Editing a nanobody against a thioredoxin-like protein from Bacillota

The starting design is a nanobody (VHH) of 121 residues, and it has no well-defined position on its target, a thioredoxin-like fold domain-containing protein from Bacillota. The target sequence shown may be just one domain of that protein. All the structures and binding outcomes here are computer predictions, not measurements.

Target sequence: MTVQLVEMKNPCQSCIIVSDLMISLFEKIKPEYPDVDFIITIIEKPEEIRKIQGLEVEIFPAVLINDEQITCGNILHRRQLKSYIDIRR

Starting nanobody: QVQLVESGGGSVQAGGSLRLSCAASGVTLDNYILGWFRQAPGKQREFVAAILDDDDVTYYADSVKGRFTITRDNAKNTMYLQMDSLKPEDTAVYYCNAIKAIEGQPPEDYWGQGTQVTVSS

Co-folded model of the target and the binder:
């Protein structure tokens, strides 16, 4: 099972904060799910977008679970992210 | 519309402490990321601290780690920044910030008016 966070490098200042908080959330939740592969992907160049399997809406931050896009641009709270993972385990 | 009002700024000697508050009106903050930024004279606005929801997921700029603590109290619709071991380089206008992330849209942010913090040697 994979849970992937996809973010753009060097977004707006507020977007940097959103990005850093989502990374922090992933790191905090990771110990609770030792059997889940958490992936953080930072896109530096636009051509890298098409390499991301399952990314359908190019609005960031984006969360994908098993290559299925769950969110686009919205922030997941800890309980929401855990619920998405738990339903799919 | 979100309205954010900072308070608690002032002057303090190096090594001292201040507690900033950011009170929201017009909406509840439970769906917002809350943060603090600061701007020193002649410098760009810089990130200080942020807190995601009630889960205690926090992030701090390296320059303030271990000295500043961000907290939120959703019942009072207020965010706090506890600033300890203050240094002259912490002198700046401090802004509270609320970020609403709407699915399918880029994040939208809101800013307070700022409160002055001055740390003298």
């Amino acid at each position: 099972m994979t849970v992937q966070l996809v973010e753009m490098k060097n977004p707006c200042q507020s977007c940097i904060i959103v990005s850093d908080l989502m990374i922090s959330l992933f790191e905090k939740i990771k110990p609770e799910y030792p059997d889940v592969d958490f992936i953080i992907t930072i896109i530096e160049k636009p051509e890298e977008i098409r390499k991301i399997q399952g990314l359908e809406v190019e609005i960031f931050p984006a969360v994908l679970i098993n290559d299925e896009q769950i969110t686009c641009g919205n922030i997941l709270h800890r309980r929401q992210l855990k619920s998405y993972i738990d339903i799919r385990r | 519309q979100v309205q954010l009002v900072e308070s608690g700024g002032g002057s303090v000697q190096a090594g001292g402490s201040l507690r900033l508050s950011c009170a929201a009106s017009g909406v509840t903050l439970d769906n917002y990321i809350l943060g603090w930024f600061r701007q020193a004279p002649g410098k760009q606005r810089e990130f200080v601290a942020a807190i995601l929801d009630d889960d205690d997921v926090t992030y701090y700029a390296d320059s303030v780690k271990g000295r500043f603590t961000i907290t939120r109290d959703n019942a009072k619709n207020t965010m706090y920044l506890q600033m300890d071991s203050l240094k002259p380089e912490d002198t700046a206008v401090y802004y509270c910030n609320a970020i609403k992330a709407i699915e399918g849209q880029p994040p939208e942010d809101y800013w307070g008016q700022g409160t002055q913090v001055t740390v003298s040697s």

Residues are numbered sequentially along each chain, with no antibody numbering scheme. Each variant is made from the best design so far, called the template, and is compared with it.

The first variant carries D30S in the nanobody's CDR1, and predicted affinity is essentially unchanged. The edit swaps a negative charge for a small hydroxyl group, but neither version settles reliably on the target, so there are no contacts to compare. The starting design remains the template.

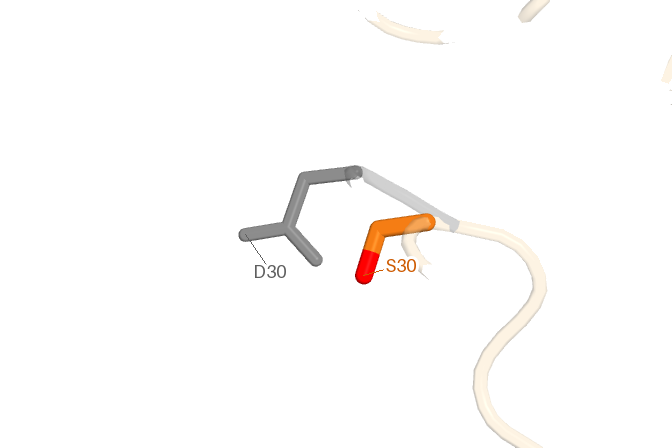
Close-up of D30S, with the old side chain in gray and the new one in orange; target residues, blue in these close-ups, are too distant to appear here. Dashes in these pictures mark polar contacts in a single prediction; the discussion ignores those that don't recur across predictions.

With A101V in CDR3, predicted affinity is far higher. The nanobody now takes up a defined position, with its V101 resting against the target's loop residue I75. Valine adds two methyl groups to alanine, and a reasonable inference is that the extra nonpolar surface meets the isoleucine well enough to anchor CDR3. Since the alanine version has no reliable placement, the comparison cannot go much further. A101V is carried forward into the template.

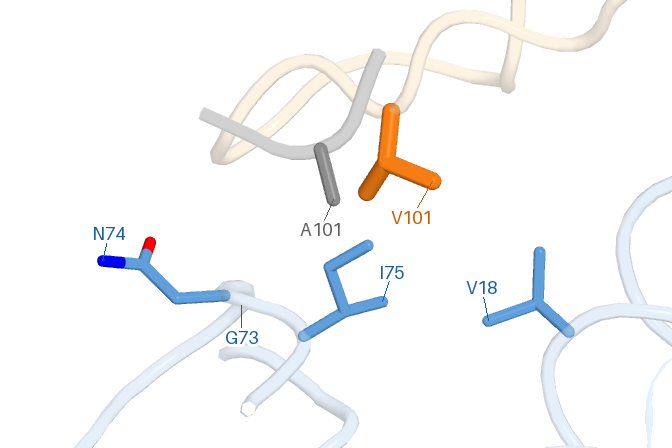
A101V, shown with the target's V18, G73, N74 and I75.

Next is D53N in CDR2, which lowers predicted affinity. In the template, D53 lies against the target's H77 and forms a hydrogen bond with it. Asparagine keeps the contact but loses the bond. The two side chains are nearly the same size, so the likely cause is chemical: a charged carboxylate is generally a stronger hydrogen bond acceptor than a neutral amide. Aspartate stays.

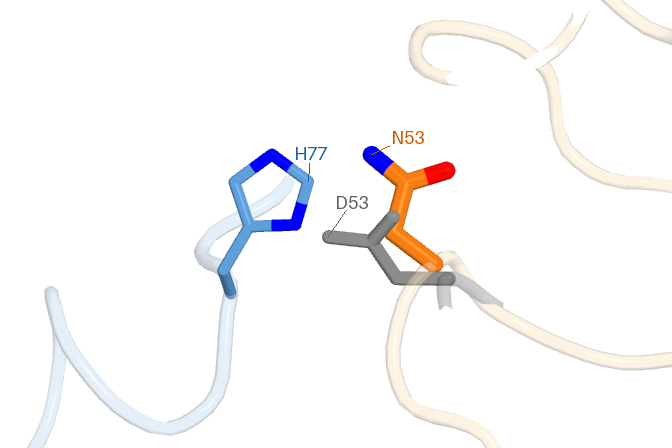
D53N beside the target's H77.

E103D, in CDR3, also gives lower predicted affinity. The nanobody's E103 only grazes the target's I59, C72, G73 and N74, whereas the shorter aspartate settles against N74. Elsewhere, the salt bridge between the nanobody's D56 and the target's K28 disappears. The edit preserves charge, but holding that charge nearer the backbone may shift the fit enough to disturb CDR2. The template is unchanged.

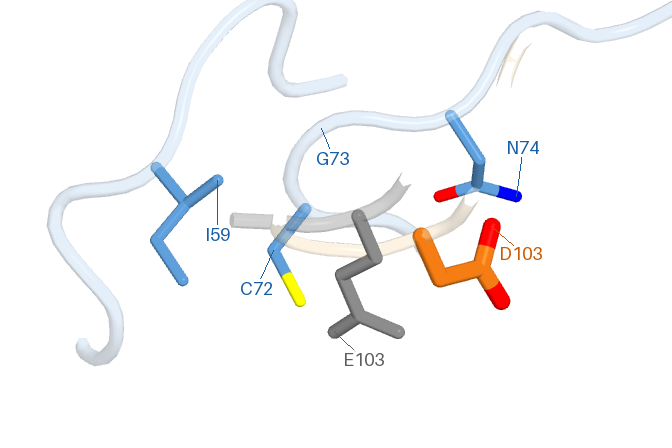
E103D with I59, C72, G73 and N74 of the target.

One residue along, G104Y brings predicted affinity down. Glycine makes only glancing contact with the target's I59, and tyrosine lies properly against it, so the contacts alone do not explain the drop. Glycine can adopt backbone angles that other residues find costly, and this part of CDR3 may need that freedom. The edit is dropped.

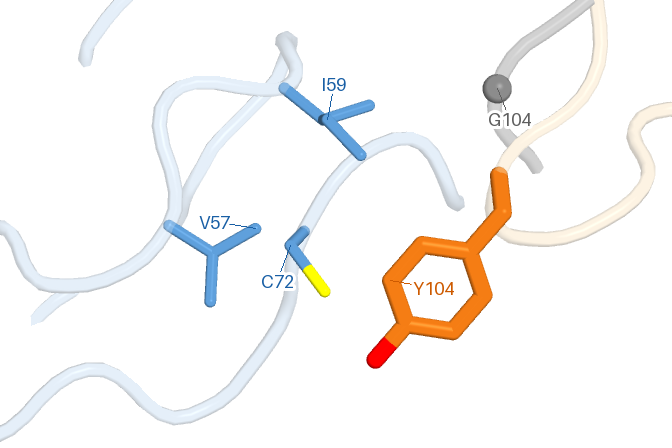
G104Y and the target residues V57, I59 and C72.

For D109Y, toward the end of CDR3, predicted affinity is far lower. The template's D109 forms a hydrogen bond with S14, in a target helix. With tyrosine there, the nanobody no longer has a dependable placement at all. Tyrosine can form hydrogen bonds too, but its hydroxyl sits at the end of a large ring and probably cannot stand in for a short carboxylate. D109 is retained.

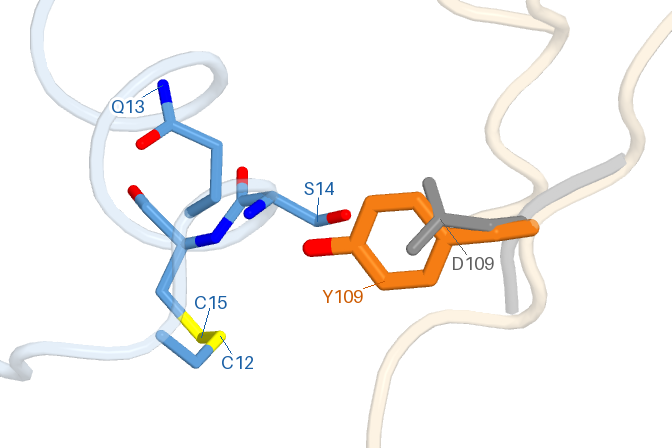
D109Y, with the variant laid onto the earlier design's pose, near the target's C12, Q13, S14 and C15.

I99T, near the start of CDR3, lowers predicted affinity sharply. Isoleucine sits against the target's S14 and I17, about one helical turn apart, while the threonine variant has no clear binding position. Both side chains branch at the beta carbon, but threonine is smaller and polar. It presumably covers the nonpolar surface around the target's I17 less well, and the template keeps isoleucine.

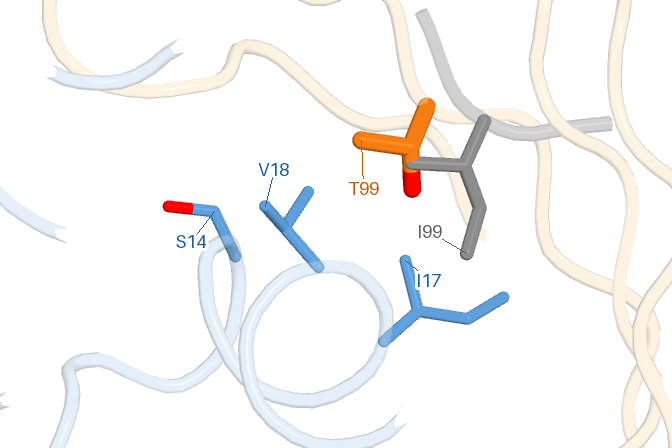
I99T with the target's S14, I17 and V18.

The next variant has E103P in CDR3, and its predicted affinity is higher. Where glutamate only skims the target, proline rests against the target's loop residues G73 and N74. Proline is compact and uncharged, and its ring restricts the backbone, which may hold CDR3 in a shape that suits this surface. Contact with the target's N74 is unlikely to be the whole reason, since aspartate makes it too. E103P joins A101V in the template.

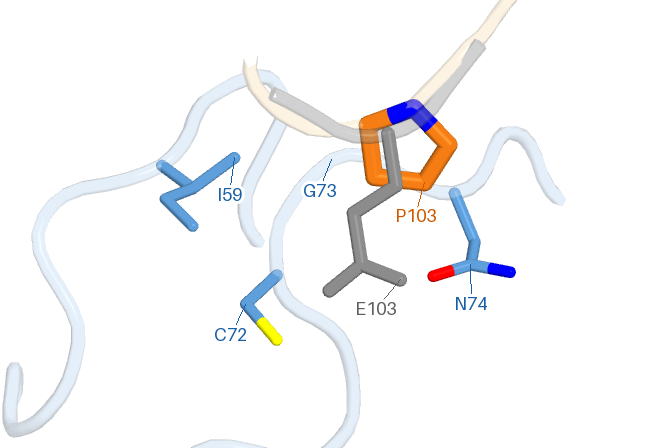
E103P alongside the target's I59, C72, G73 and N74.

On this template, G104I results in lower predicted affinity. Isoleucine turns glycine's faint contact with the target's I59 into a fuller one, but the salt bridge from the nanobody's D56 to the target's K28 is lost. An aromatic and an aliphatic side chain have now both reached the target's I59 and both fared worse than glycine. That suggests bulk or reduced backbone freedom here costs more than the contact returns, so glycine stays.

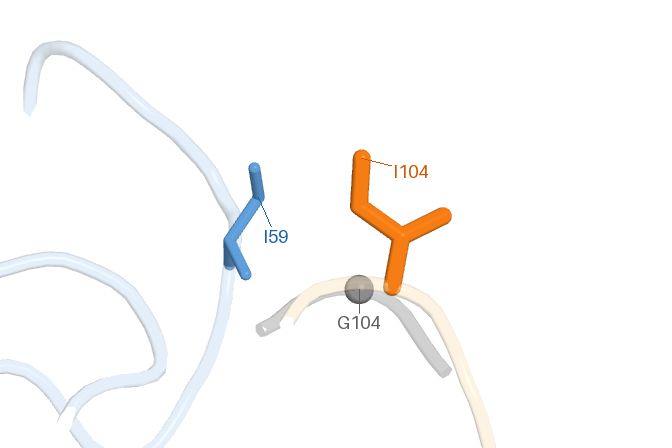
G104I next to the target's I59.

Making the edit I33V in CDR1 raises predicted affinity. Isoleucine contacts the target's V18, L21 and I75, and valine, one carbon smaller, keeps only L21. New contacts appear elsewhere, however. The backbone of the nanobody's L29 forms a hydrogen bond with the target's H77, its Y59 meets the target's I17, and its P107 meets the target's C12. Trimming this side chain seems to let all three CDRs seat more closely. I33V becomes part of the template.

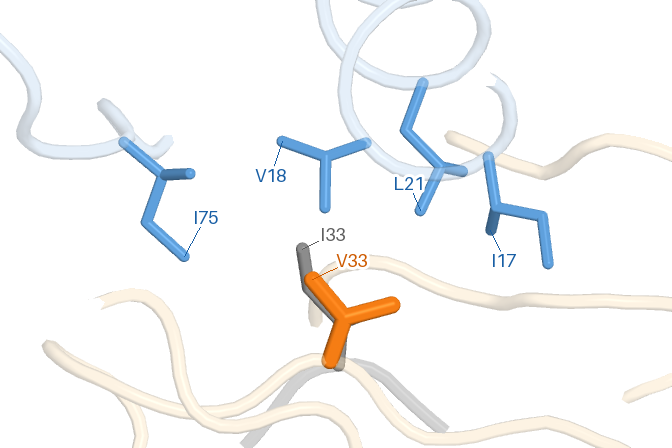
I33V among the target's I17, V18, L21 and I75.

Back in CDR3, P103L leaves predicted affinity far lower. In the current template proline contacts the target's G73, while leucine spreads over the target's I59, G73, N74 and I75. The rest of the interface shifts with it. The nanobody's L29 loses its backbone hydrogen bond to the target's H77, its Y59 leaves the target's I17, and its L52 moves from the target's L25 to L21. Leucine probably gains its local contacts at the expense of the overall seating, and it also gives up proline's rigidity. Proline is kept.

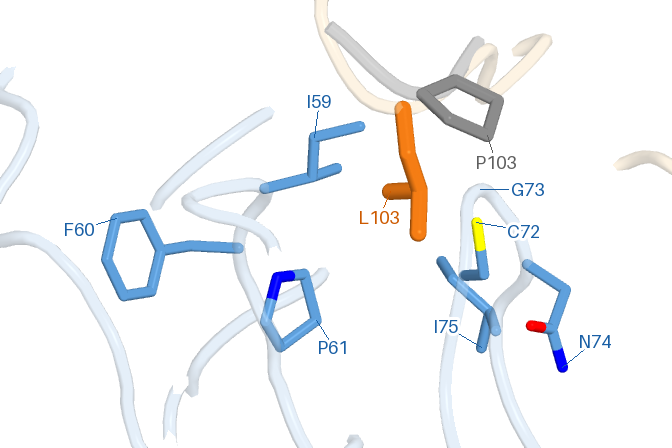
P103L with the target's I59, F60, P61 and the stretch from C72 to I75.

With I99H in CDR3, predicted affinity falls a long way. The template's isoleucine lies on the target's S14 and I17, but the histidine variant cannot be placed with any certainty. A flat, polar ring is presumably a poor substitute for branched hydrocarbon against this helix. The edit is not carried forward.

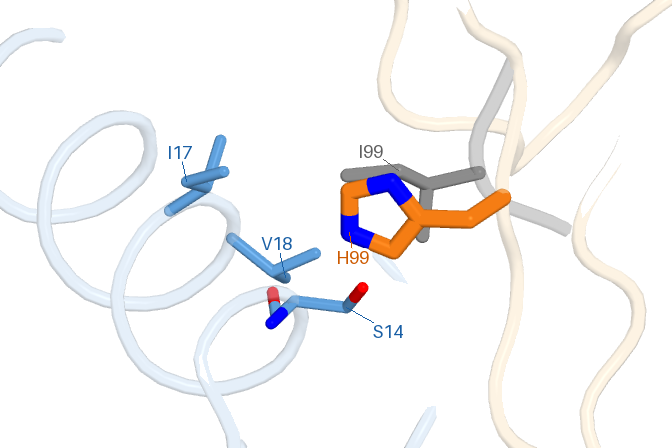
I99H, with the variant superimposed on the earlier design's pose, beside the target's S14, I17 and V18.

The CDR1 edit L29I yields lower predicted affinity. Leucine leans on the target's H77 and bonds to it through the backbone, whereas isoleucine has no lasting contact with the target. The nanobody's L52 also loses its contact with that histidine, and its D53 loses the hydrogen bond to it. L52 picks up the target's L21, while the nanobody's Y59 parts from the target's I17. Moving the side chain's branch next to the backbone may reshape CDR1 enough to loosen the whole group around the histidine. The template keeps leucine.

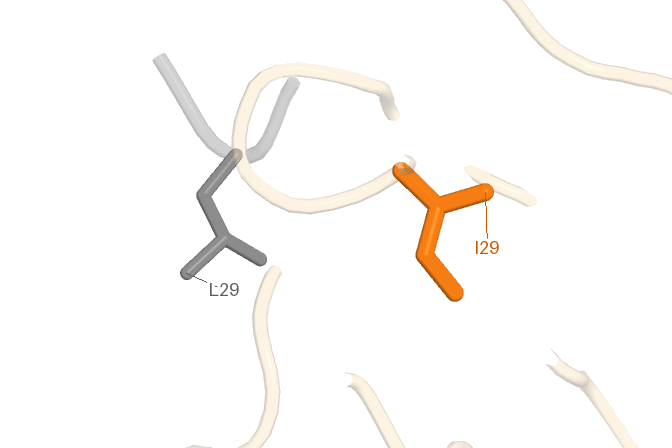
L29I, with the old binder laid onto the new pose and no target residue near enough to draw.

Y59L, in CDR2, leaves predicted affinity about where it was. Tyrosine lies across the target's I17, D20 and L21 and forms a hydrogen bond with D20. Leucine touches the same residues without the bond. This suggests that covering the helix matters more here than the hydroxyl does, perhaps because water can satisfy the target's D20 just as well. The template retains Y59.

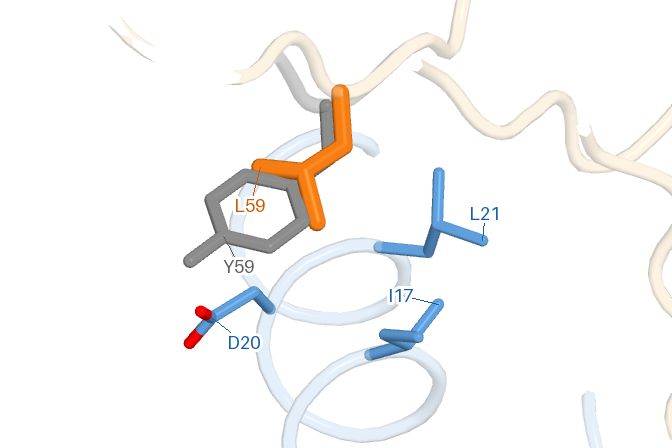
Y59L with I17, D20 and L21 of the target.

The variant with I99W in CDR3 has far lower predicted affinity. Isoleucine rests on the target's S14 and I17, while with tryptophan the nanobody finds no reliable position. Tryptophan is largely nonpolar, but its double ring is probably too big for the space. Since threonine and histidine also do badly here, the position seems to need isoleucine's size and shape as well as its nonpolar character. The template stays as it is.

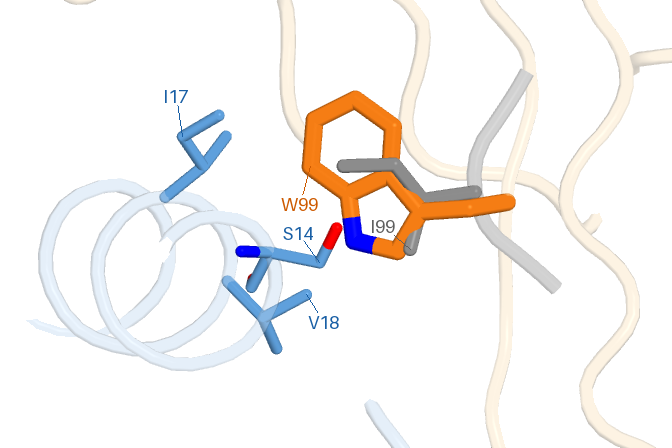
I99W, with the variant overlaid on the earlier design's pose, next to the target's S14, I17 and V18.

D56E, in CDR2, makes no appreciable difference to predicted affinity. Aspartate sits against the target's K28 and forms salt bridges with both K28 and R78. Glutamate keeps only the bridge to K28. A negative charge near that flexible lysine may be enough, with the exact reach mattering less. D56 stays in the template.

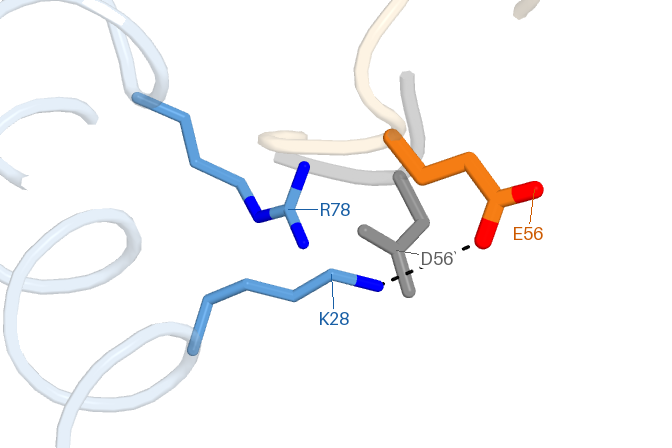
D56E with the target's K28 and R78.

The best design overall carries I33V, A101V and E103P. Its predicted affinity is far higher than that of the starting design, and its interface is modelled with confidence.

Final nanobody: QVQLVESGGGSVQAGGSLRLSCAASGVTLDNYVLGWFRQAPGKQREFVAAILDDDDVTYYADSVKGRFTITRDNAKNTMYLQMDSLKPEDTAVYYCNAIKVIPGQPPEDYWGQGTQVTVSS

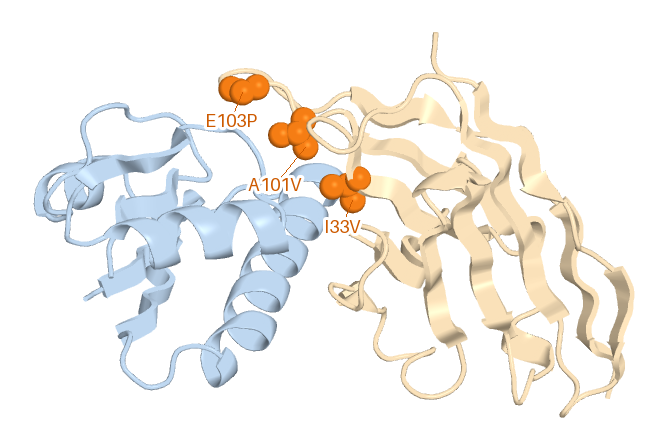
The whole final complex, with the target in pale blue, the nanobody in pale orange and the side chains changed by I33V, A101V and E103P as orange spheres.

The predictions favor a binder that covers the target's helical face from Q13 to K28 together with the loop from G73 to H77, mostly using nonpolar side chains. On the helix, the nanobody's I99, Y59 and framework residues F37 and F47 gather around the target's I17. Its V33 meets the target's L21, its L52 and V57 reach the target's L25, and its P107 covers the target's C12, S14 and C15. Its V101 links the target's V18 and I75, and that edit gives the largest predicted gain. Side chain shape matters: the binder does best with valine at 33 and 101, isoleucine at 99, proline at 103 and glycine at 104, while position 59 accepts either tyrosine or leucine.

Around that core, the predictions favor a few well-placed polar groups. The binder's D53 and the backbone of its L29 bond to the target's H77, its D109 bonds to the target's S14, and the backbone of its T58 bonds to the target's S24. Either acidic residue at binder position 56 can pair with the target's K28. The roles of binder positions 37, 47, 52, 57, 58 and 107 rest on the modelled structure alone, since no variant changes them.

The binder edits the predictions disfavor most are polar or aromatic replacements at 99, tyrosine at 109 and leucine at 103. Bulky side chains at 104 also lower predicted affinity, as do the conservative-looking L29I, D53N and E103D. On this target, more contact at one residue is a poor guide to predicted affinity, and the favored side chains are those that appear to let all three CDRs sit on the surface together.